# Reading a minibinder's interface, one round at a time

The target is a MaoC-like domain-containing protein.

Target sequence: MVGPDPGMQRRLYFEDFEEGQVFELGEKTLTRDEIVAFAREFDPQPFHVDEEAAKGSAFGGLIASGWHTAAVFMRLYADAVLHRAESMGSPGVEELRWLKPVRPGDTLSARLVVLDTVPSRSRPGRGTVYFVSEVRNGRGEKVMSMKARGLFARRDGTH

Starting minibinder: SKEGIKKMLKRSEELLEKIEKGDEDSFVEYVPANYHLPPEVKESYREFRHKMVPVFFRGESEETRQKMIKLMKEFIEVLKKALKK

Computed backbone of the complex, before any changes:
């Protein structure tokens, strides 16, 4: 549930993330025009930009780039969590899987599950949050999953 | 409480069975299901997660699955011992 307005939300530090915590990140509906525009810039394979070519492909119709799905996730994550968190970036993504096609009109919803939190021994002012993120379509089918880590400042580690 | 430990043990045994059948991703739902813990297993569960999560993050392989099975069995034994007290 989206809480009070942003002026009432406190900053999230490393210590505010707990194992087992689940963040519901919201949703986004992808339109055909958005799919084509993204793909023309970043992933212009025929089945992402050309409806006739897509009909003849193994996908049977236009589909979004998997990277577009990842970008939608990233925006939902940024808006729901990172904008109010003391984020220190991320060392990367351990695993990213695209599990089902995403088509024009699909509503993508995302969630993030905190699996573990580990204070940094080498950098005492920060900690690592290990998480799995999932993106689902309107039928509840998982279309993307991600195993990743986020780095966050600790409350007392800057002093 | 012993009631909380019994629930966690049951969930742990169910997860072990799923991992043995190749459904390692069930671990993702296991963690939030155990959000509320009896205090007496809190540290043991933390130690278990610190070992299990990096293994889970290595990706799917027979080696990963076997390591997850081993860790899960070890934690199940911890839970069984806790019930005896």
């Amino acid at each position: 549930m989206v809480g009070p307005d942003p002026g009432m939300q406190r900053r999230l530090y490393f210590e505010d993330f707990e194992e087992g915590q689940v963040f519901e990140l919201g949703e986004k509906t992808l339109t055909r025009d958005e799919i084509v525009a993204f793909a023309r810039e970043f992933d212009p394979q025929p089945f992402h930009v050309d409806e006739e070519a897509a009909k003849g492909s193994a996908f049977g119709g236009l589909i979004a780039s998997g990277w577009h799905t990842a970008a939608v996730f990233m925006r939902l994550y940024a808006d729901a969590v990172l904008h109010r968190a003391e984020s220190m970036g991320s060392p990367g993504v351990e695993e990213l899987r695209w599990l089902k096609p995403v088509r024009p009109g699909d509503t993508l919803s995302a969630r993030l599950v905190v699996l573990d939190t580990v204070p940094s021994r080498s950098r005492p002012g920060r900690g690592t949050v290990y998480f799995v993120s999932e993106v689902r379509n309107g039928r509840g089918e998982k279309v993307m999953s991600m195993k990743a880590r986020g780095l966050f400042a600790r409350r007392d580690g800057t002093h | 409480s012993k009631e909380g430990i019994k629930k966690m043990l049951k969930r742990s045994e169910e997860l072990l069975e799923k991992i043995e059948k190749g459904d390692e991703d069930s671990f993702v739902e296991y963690v939030p299901a155990n959000y509320h813990l009896p205090p007496e297993v809190k540290e043991s569960y933390r130690e278990f997660r610190h070992k299990m999560v990096p293994v889970f993050f290595r990706g799917e392989s027979e080696e990963t699955r076997q390591k997850m099975i081993k860790l899960m069995k070890e934690f199940i034994e911890v839970l069984k011992k806790a019930l005896k007290k």

All structures and binding effects here are model predictions, so experiments could tell a different story.

## The binder's loop at position 35 and its third helix

Round 1 makes P32A+Y35R. Binder P32 rests against target G20, V22 and V113, while binder Y35 lies along target E18, E19 and G20 and hydrogen-bonds to E18. Is the predicted effect on affinity enhancing, neutral or detrimental?

Result: Enhancing, in the prediction, and both mutations are carried forward. A32 only grazes the proline's former partners, while R35 forms a salt bridge with target E18 and lies against G20 and Q21. A positive charge plausibly suits this acidic spot, though the alanine may share the credit.

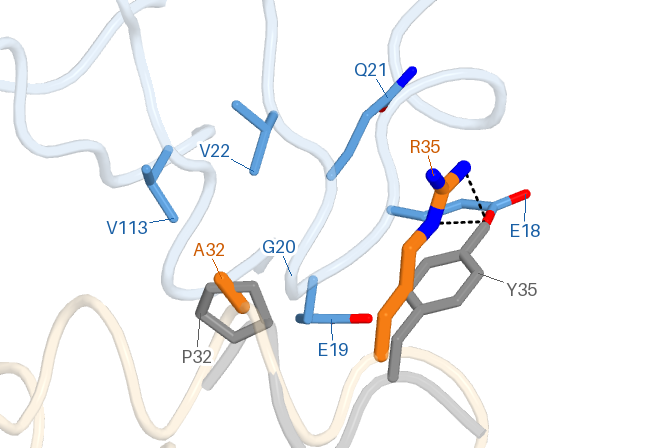
P32A+Y35R beside target E18 through V22 and V113, with old side chains in gray, new ones in orange and target residues in blue. Dashes in these pictures mark polar contacts in a single prediction; the text goes by what most predictions agree on, which may be fewer bonds.

Round 2 tries F57I. Binder F57 nestles against target E94, Y130, K147 and A148. Good idea or bad idea for predicted binding?

Result: Bad idea; predicted binding falls far below that of the best design so far. I57 still reaches target E94, Y130 and K147 but misses A148, and binder F56 picks up target V132. A branched side chain probably cannot cover this surface as a broad, flat ring does.

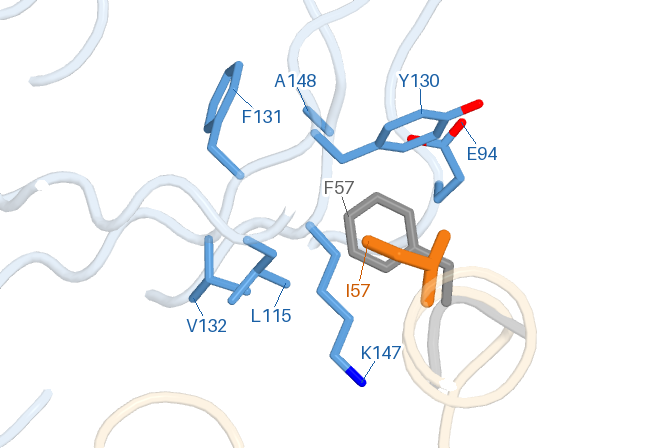
F57I among target E94, Y130, V132, K147 and A148.

In round 3, H50V replaces a binder histidine that hydrogen-bonds to target D116. Could it cost the binder some of its modelled grip?

Result: Yes, the modelled grip loosens, so H50 stays. V50 hardly reaches target D116. Valine's side chain cannot donate a hydrogen bond, which likely leaves that carboxylate short of a partner.

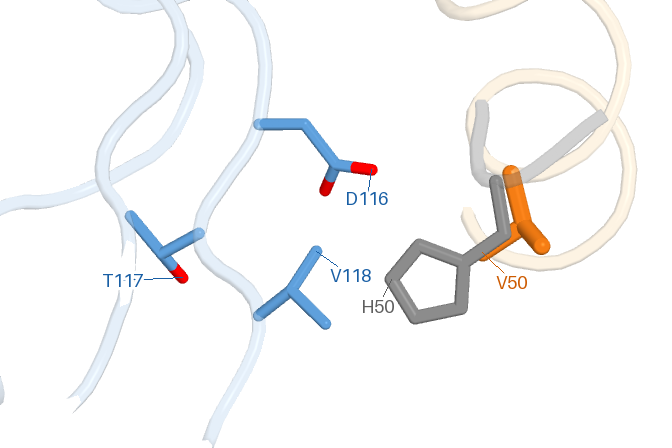
H50V near target D116, T117 and V118.

Round 4 makes F57V, at the binder ring that meets target E94, Y130, K147 and A148. Does it hurt predicted binding?

Result: Yes, predicted binding suffers badly, and F57 is kept. V57 retains only target E94. As with isoleucine, the likely trouble is a side chain too small to span the site.

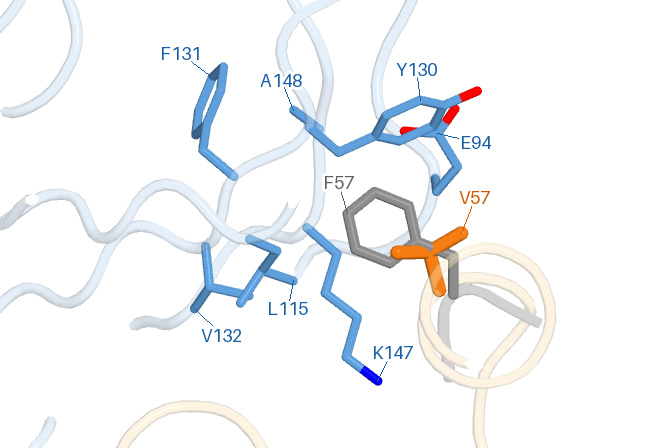
F57V with target E94, Y130, K147 and A148 around it.

Round 5 combines V53M+F56D. Binder V53 sits against target L115, D116 and Y130. Binder F56 leans on target L115 and K147, with a backbone hydrogen bond to K147. Any predicted binding penalty?

Result: Yes, a large predicted penalty, and the pair is dropped. The binder cannot be placed reliably on the target, so there are no new contacts to read. A carboxylate beside a leucine may be costly, or methionine may crowd the valine's space.

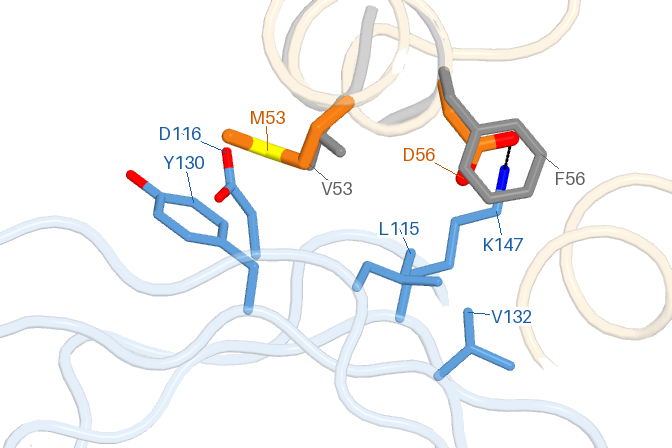
V53M+F56D shown with target L115, D116, Y130 and K147.

Round 6 tests R35H. Binder R35 pairs with target E18 and touches G20 and Q21. How would you classify the effect on computed affinity: enhancing, neutral or detrimental?

Result: Detrimental to computed affinity, so R35 remains. H35 touches the same residues and hydrogen-bonds to the backbone of target E19, while binder R49 gains a hydrogen bond to the backbone of target L115. The salt bridge is gone, however, which suggests that a mostly neutral histidine cannot stand in for arginine's charge.

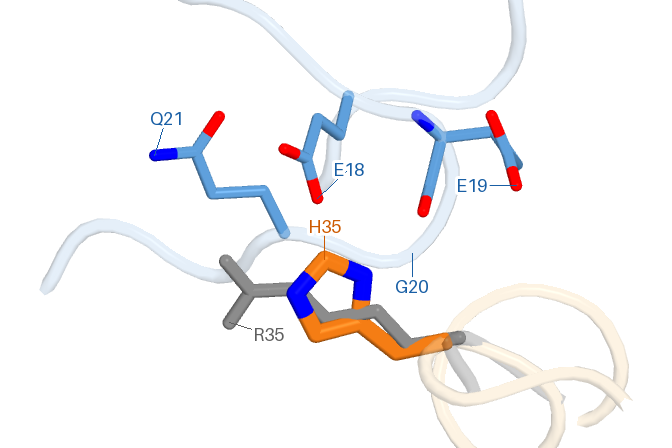
R35H alongside target E18, E19, G20 and Q21.

Round 7 makes R35L+V53F, changing the binder's bridge to target E18 and its valine against target L115, D116 and Y130. Is that a good or a bad move for predicted binding?

Result: A bad move; predicted binding drops steeply, and neither mutation is kept. L35 touches target E18 and G20 without a salt bridge, and F53 keeps the valine's partners. Binder H50 loses its bond to target D116, although binder F57 gains target L115 and binder E60 pairs with target R97. Lost charge at 35 and extra bulk at 53 could both contribute.

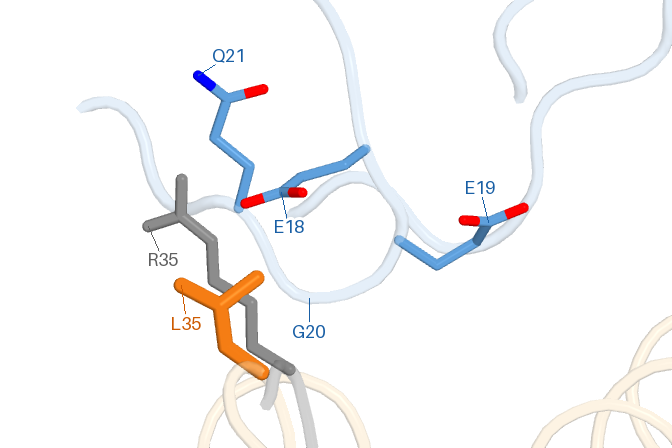
R35L next to target E18 through Q21.

Round 8 introduces P54R, at a third-helix proline of the binder that has no lasting contact with the target. Could this weaken the modelled grip?

Result: No, the modelled grip tightens, and P54R joins the best design so far. R54 has no lasting contact either, but binder R49 now hydrogen-bonds to the backbone of target L115, and binder E60 forms a salt bridge with target R97. The benefit seems indirect: proline strains helices, so replacing it may let other residues settle into better positions.

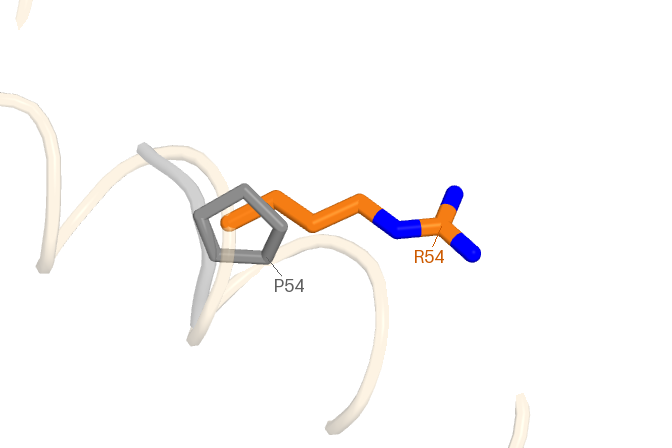
P54R, with no target residue close enough to be drawn.

Round 9 pairs R35Y+F57L. Binder R35 bridges to target E18, and binder F57 covers target E94, Y130, K147 and A148. Is the pair expected to hurt binding?

Result: Yes, it is expected to hurt severely, and it is set aside. Y35 holds no stable contact, L57 keeps only target Y130 and K147, and binder V53 slips off Y130. Both mutations probably contribute, given the single changes at these positions.

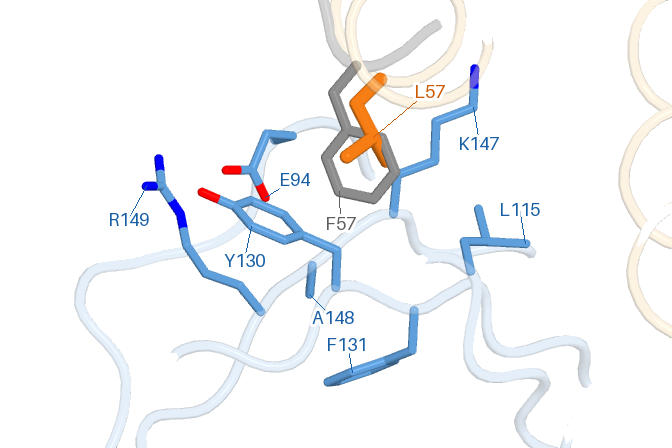
F57L facing target E94, Y130, K147 and A148.

## The binder's second and third helices against the target's strands

Round 10 brings D25P+E29V to the second helix. Binder D25 just brushes target K147, while binder E29 forms a salt bridge with target R111 but sits near the like-charged target E134. Any penalty in computed binding?

Result: Yes, a computed penalty, so D25 and E29 stay. Neither new residue keeps a target contact, though binder V28 gains target L115. Losing the bridge may outweigh any relief from repulsion, and proline may also disturb the helix.

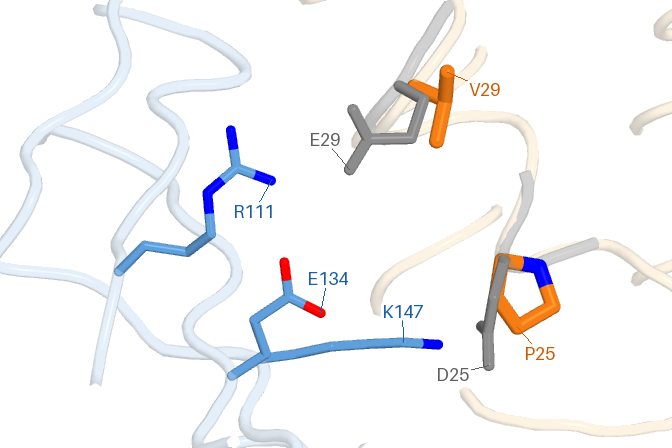
D25P+E29V near target R111, E134 and K147.

Round 11 makes V31Q+R49N. Binder V31 touches target L115. Binder R49 lies against target E19, forms salt bridges with E19 and D116, and bonds to the L115 backbone. Enhancing, neutral or detrimental for predicted affinity?

Result: Strongly detrimental, by prediction, and the pair is discarded. Q31 still touches target L115, and both new residues hydrogen-bond to its backbone, but the salt bridges vanish. Neutral hydrogen bonds seem a poor trade for those charge pairs, and a polar glutamine beside leucine may add to the cost.

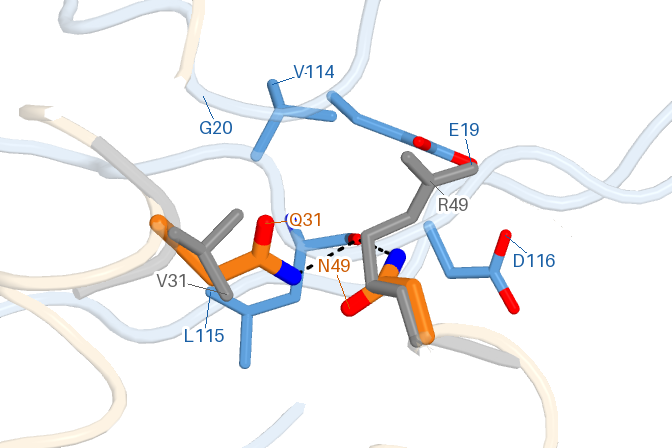
V31Q+R49N beside target E19, L115 and D116.

Round 12 tries F27V+V28I. Binder F27 only skims target L115, and binder V28 rests on target V113 and V132. Good idea or bad idea for modelled binding?

Result: Bad idea; modelled binding drops, and neither change is kept. I28 has the same partners as before, while V27 loses touch with the target. Binder R49 gives up its bond to target L115, and binder V53 its contact with target Y130, hinting that the altered side-chain sizes shift how the helices sit.

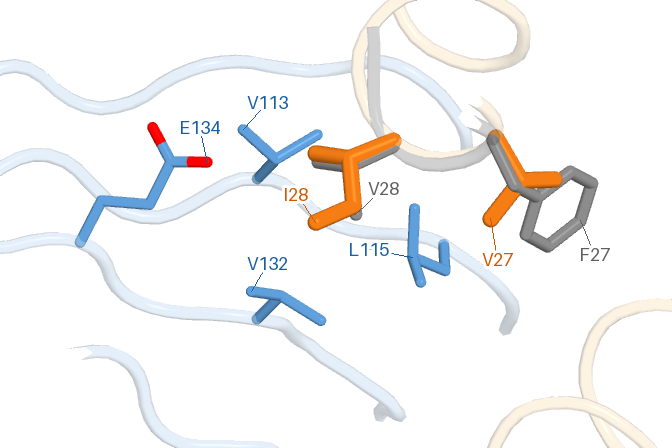
F27V+V28I with target V113, L115 and V132.

In round 13, E29F+F57N replaces the binder's partner for target R111 and its ring against target E94, Y130, K147 and A148. Could the binder lose some predicted grip?

Result: Yes, the predicted grip loosens greatly, and the pair is rejected. F29 finds no stable partner, and N57 merely grazes target E94, Y130 and K147. The missing ring is a likely cause, with the lost salt bridge perhaps adding to it.

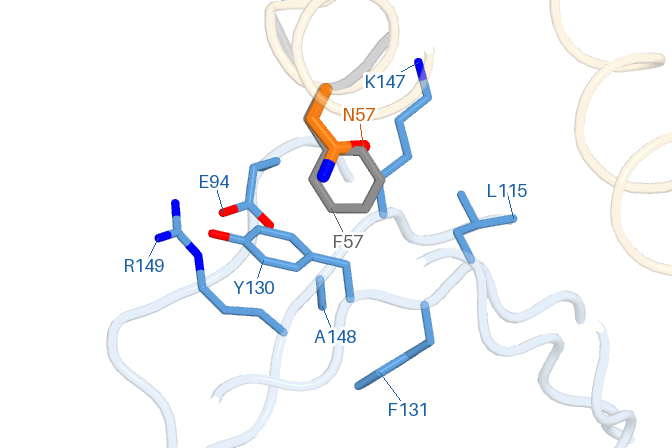
F57N opposite target E94, Y130, K147 and A148.

Round 14 makes V53D+F57Y. Both original binder residues touch target Y130, with V53 also against target L115 and D116, and F57 against target E94, K147 and A148. Does this hurt computed binding?

Result: Yes, computed binding suffers heavily, so V53 and F57 remain. No dependable bound arrangement emerges. An aspartate beside target D116 and the nonpolar L115 is a plausible culprit, but the tyrosine's own effect cannot be separated out.

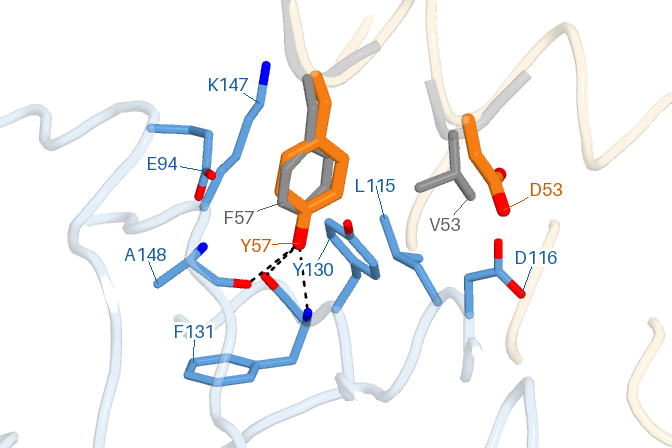
V53D+F57Y shown with target E94, L115, D116, Y130 and K147.

## The binder's loops and the helices beside them

Round 15 changes two binder loop residues with L37P+E60W. L37 has no persistent target contact, while E60 lies against target R97 in a salt bridge. Any predicted binding penalty?

Result: None; the prediction is a bonus, and both mutations enter the best design so far. Neither P37 nor W60 holds a target contact, but binder E24 takes over the bridge to target R97, and binder D25 forms one with target K142. Reshaped loops may bring these acids into reach, though the contacts do not reveal which mutation is responsible.

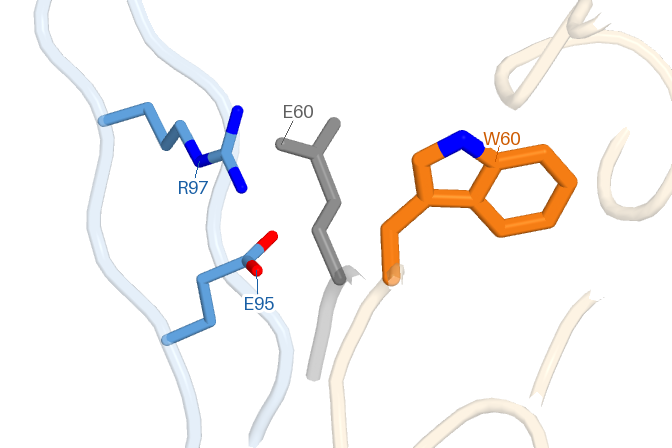
E60W near target E95 and R97.

Round 16 tests R35Y+R49K. Binder R35 pairs with target E18, and binder R49 with target E19, D116 and the L115 backbone. Would you call the modelled effect on affinity enhancing, neutral or detrimental?

Result: Detrimental, as modelled, so both arginines stay. K49 preserves the old contacts, and binder R46 adds a salt bridge to target E19. Y35 touches target E18, G20 and Q21 but offers E18 only a hydrogen bond. That points to the lost charge at 35, without clearing the lysine.

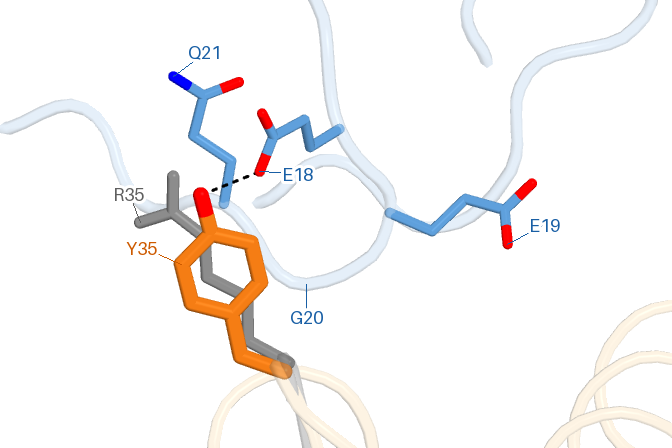
R35Y along target E18, E19, G20 and Q21.

Round 17 combines V31S+F57L. Binder V31 meets target L115, and binder F57 spans target E94, Y130, K147 and A148. A good or a bad idea for predicted binding?

Result: A bad one; predicted binding falls sharply, and the pair is dropped. S31 scarcely reaches target G20 and L115, L57 holds only target Y130 and K147, and binder V53 loses Y130. New contacts from binder R46 to target E19 and binder F56 to target V132 apparently cannot offset the thinner packing.

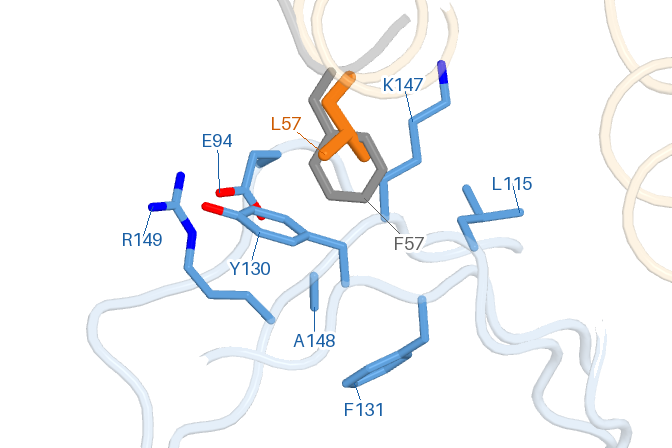
F57L amid target E94, L115, Y130, K147 and A148.

Round 18 makes E29D, shortening the binder acid that pairs with target R111 near target E134. Could that cost any computed grip?

Result: No, the computed grip stays about as before, and E29 is retained. D29 still bridges to target R111 and no longer sits close to E134, which suggests that either acid can serve here.

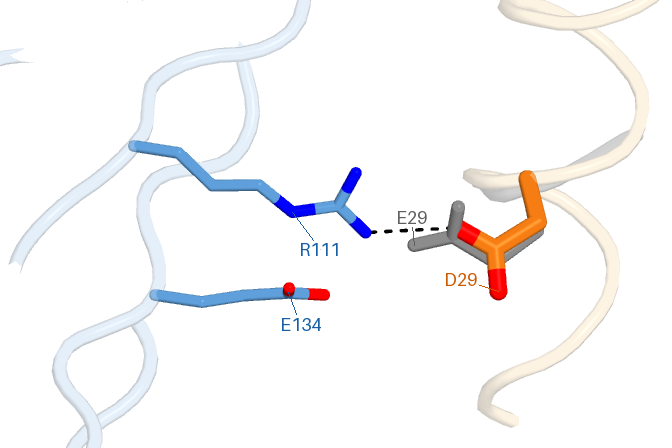
E29D with target R111 and E134.

## The whole interface

The overall best design comes from round 15. It carries P32A+Y35R+L37P+P54R+E60W and is predicted to bind far better than the start, with a confidently modelled interface.

Final sequence: SKEGIKKMLKRSEELLEKIEKGDEDSFVEYVAANRHPPPEVKESYREFRHKMVRVFFRGWSEETRQKMIKLMKEFIEVLKKALKK

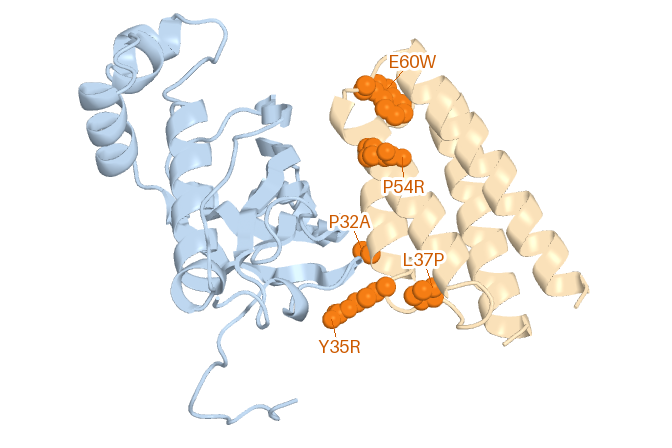
The whole final complex, with the target in pale blue, the binder in pale orange and side chains that differ from the start as orange spheres.

The predictions favor a nonpolar binder face laid across the target's strands. Binder V28 and V31 cover target V113, V132 and L115, while binder V53 and F56 gather around target L115, Y130 and K147. Phenylalanine at binder position 57 is the clearest preference, reaching across target E94, Y130, K147 and A148 where smaller side chains fall short.

Around that face, they favor complementary polar groups on the binder: arginine at 35 for target E18, a positive side chain at 49 for target E19 and D116, a hydrogen-bonding histidine at 50 for target D116, and an acid at 29 for target R111. Binder E24 and D25 add bridges to target R97 and K142. Positions that do not touch the target matter too, as replacing the binder's helical proline at 54 shows.

For predicted binding, avoid shrinking binder position 57, neutralizing 35 or removing the hydrogen bond at 50. Acids at 53 or 56, extra bulk at 53, polar residues at 31 and loss of charge at 29 or 49 also look unfavorable, though that evidence comes only from paired mutations.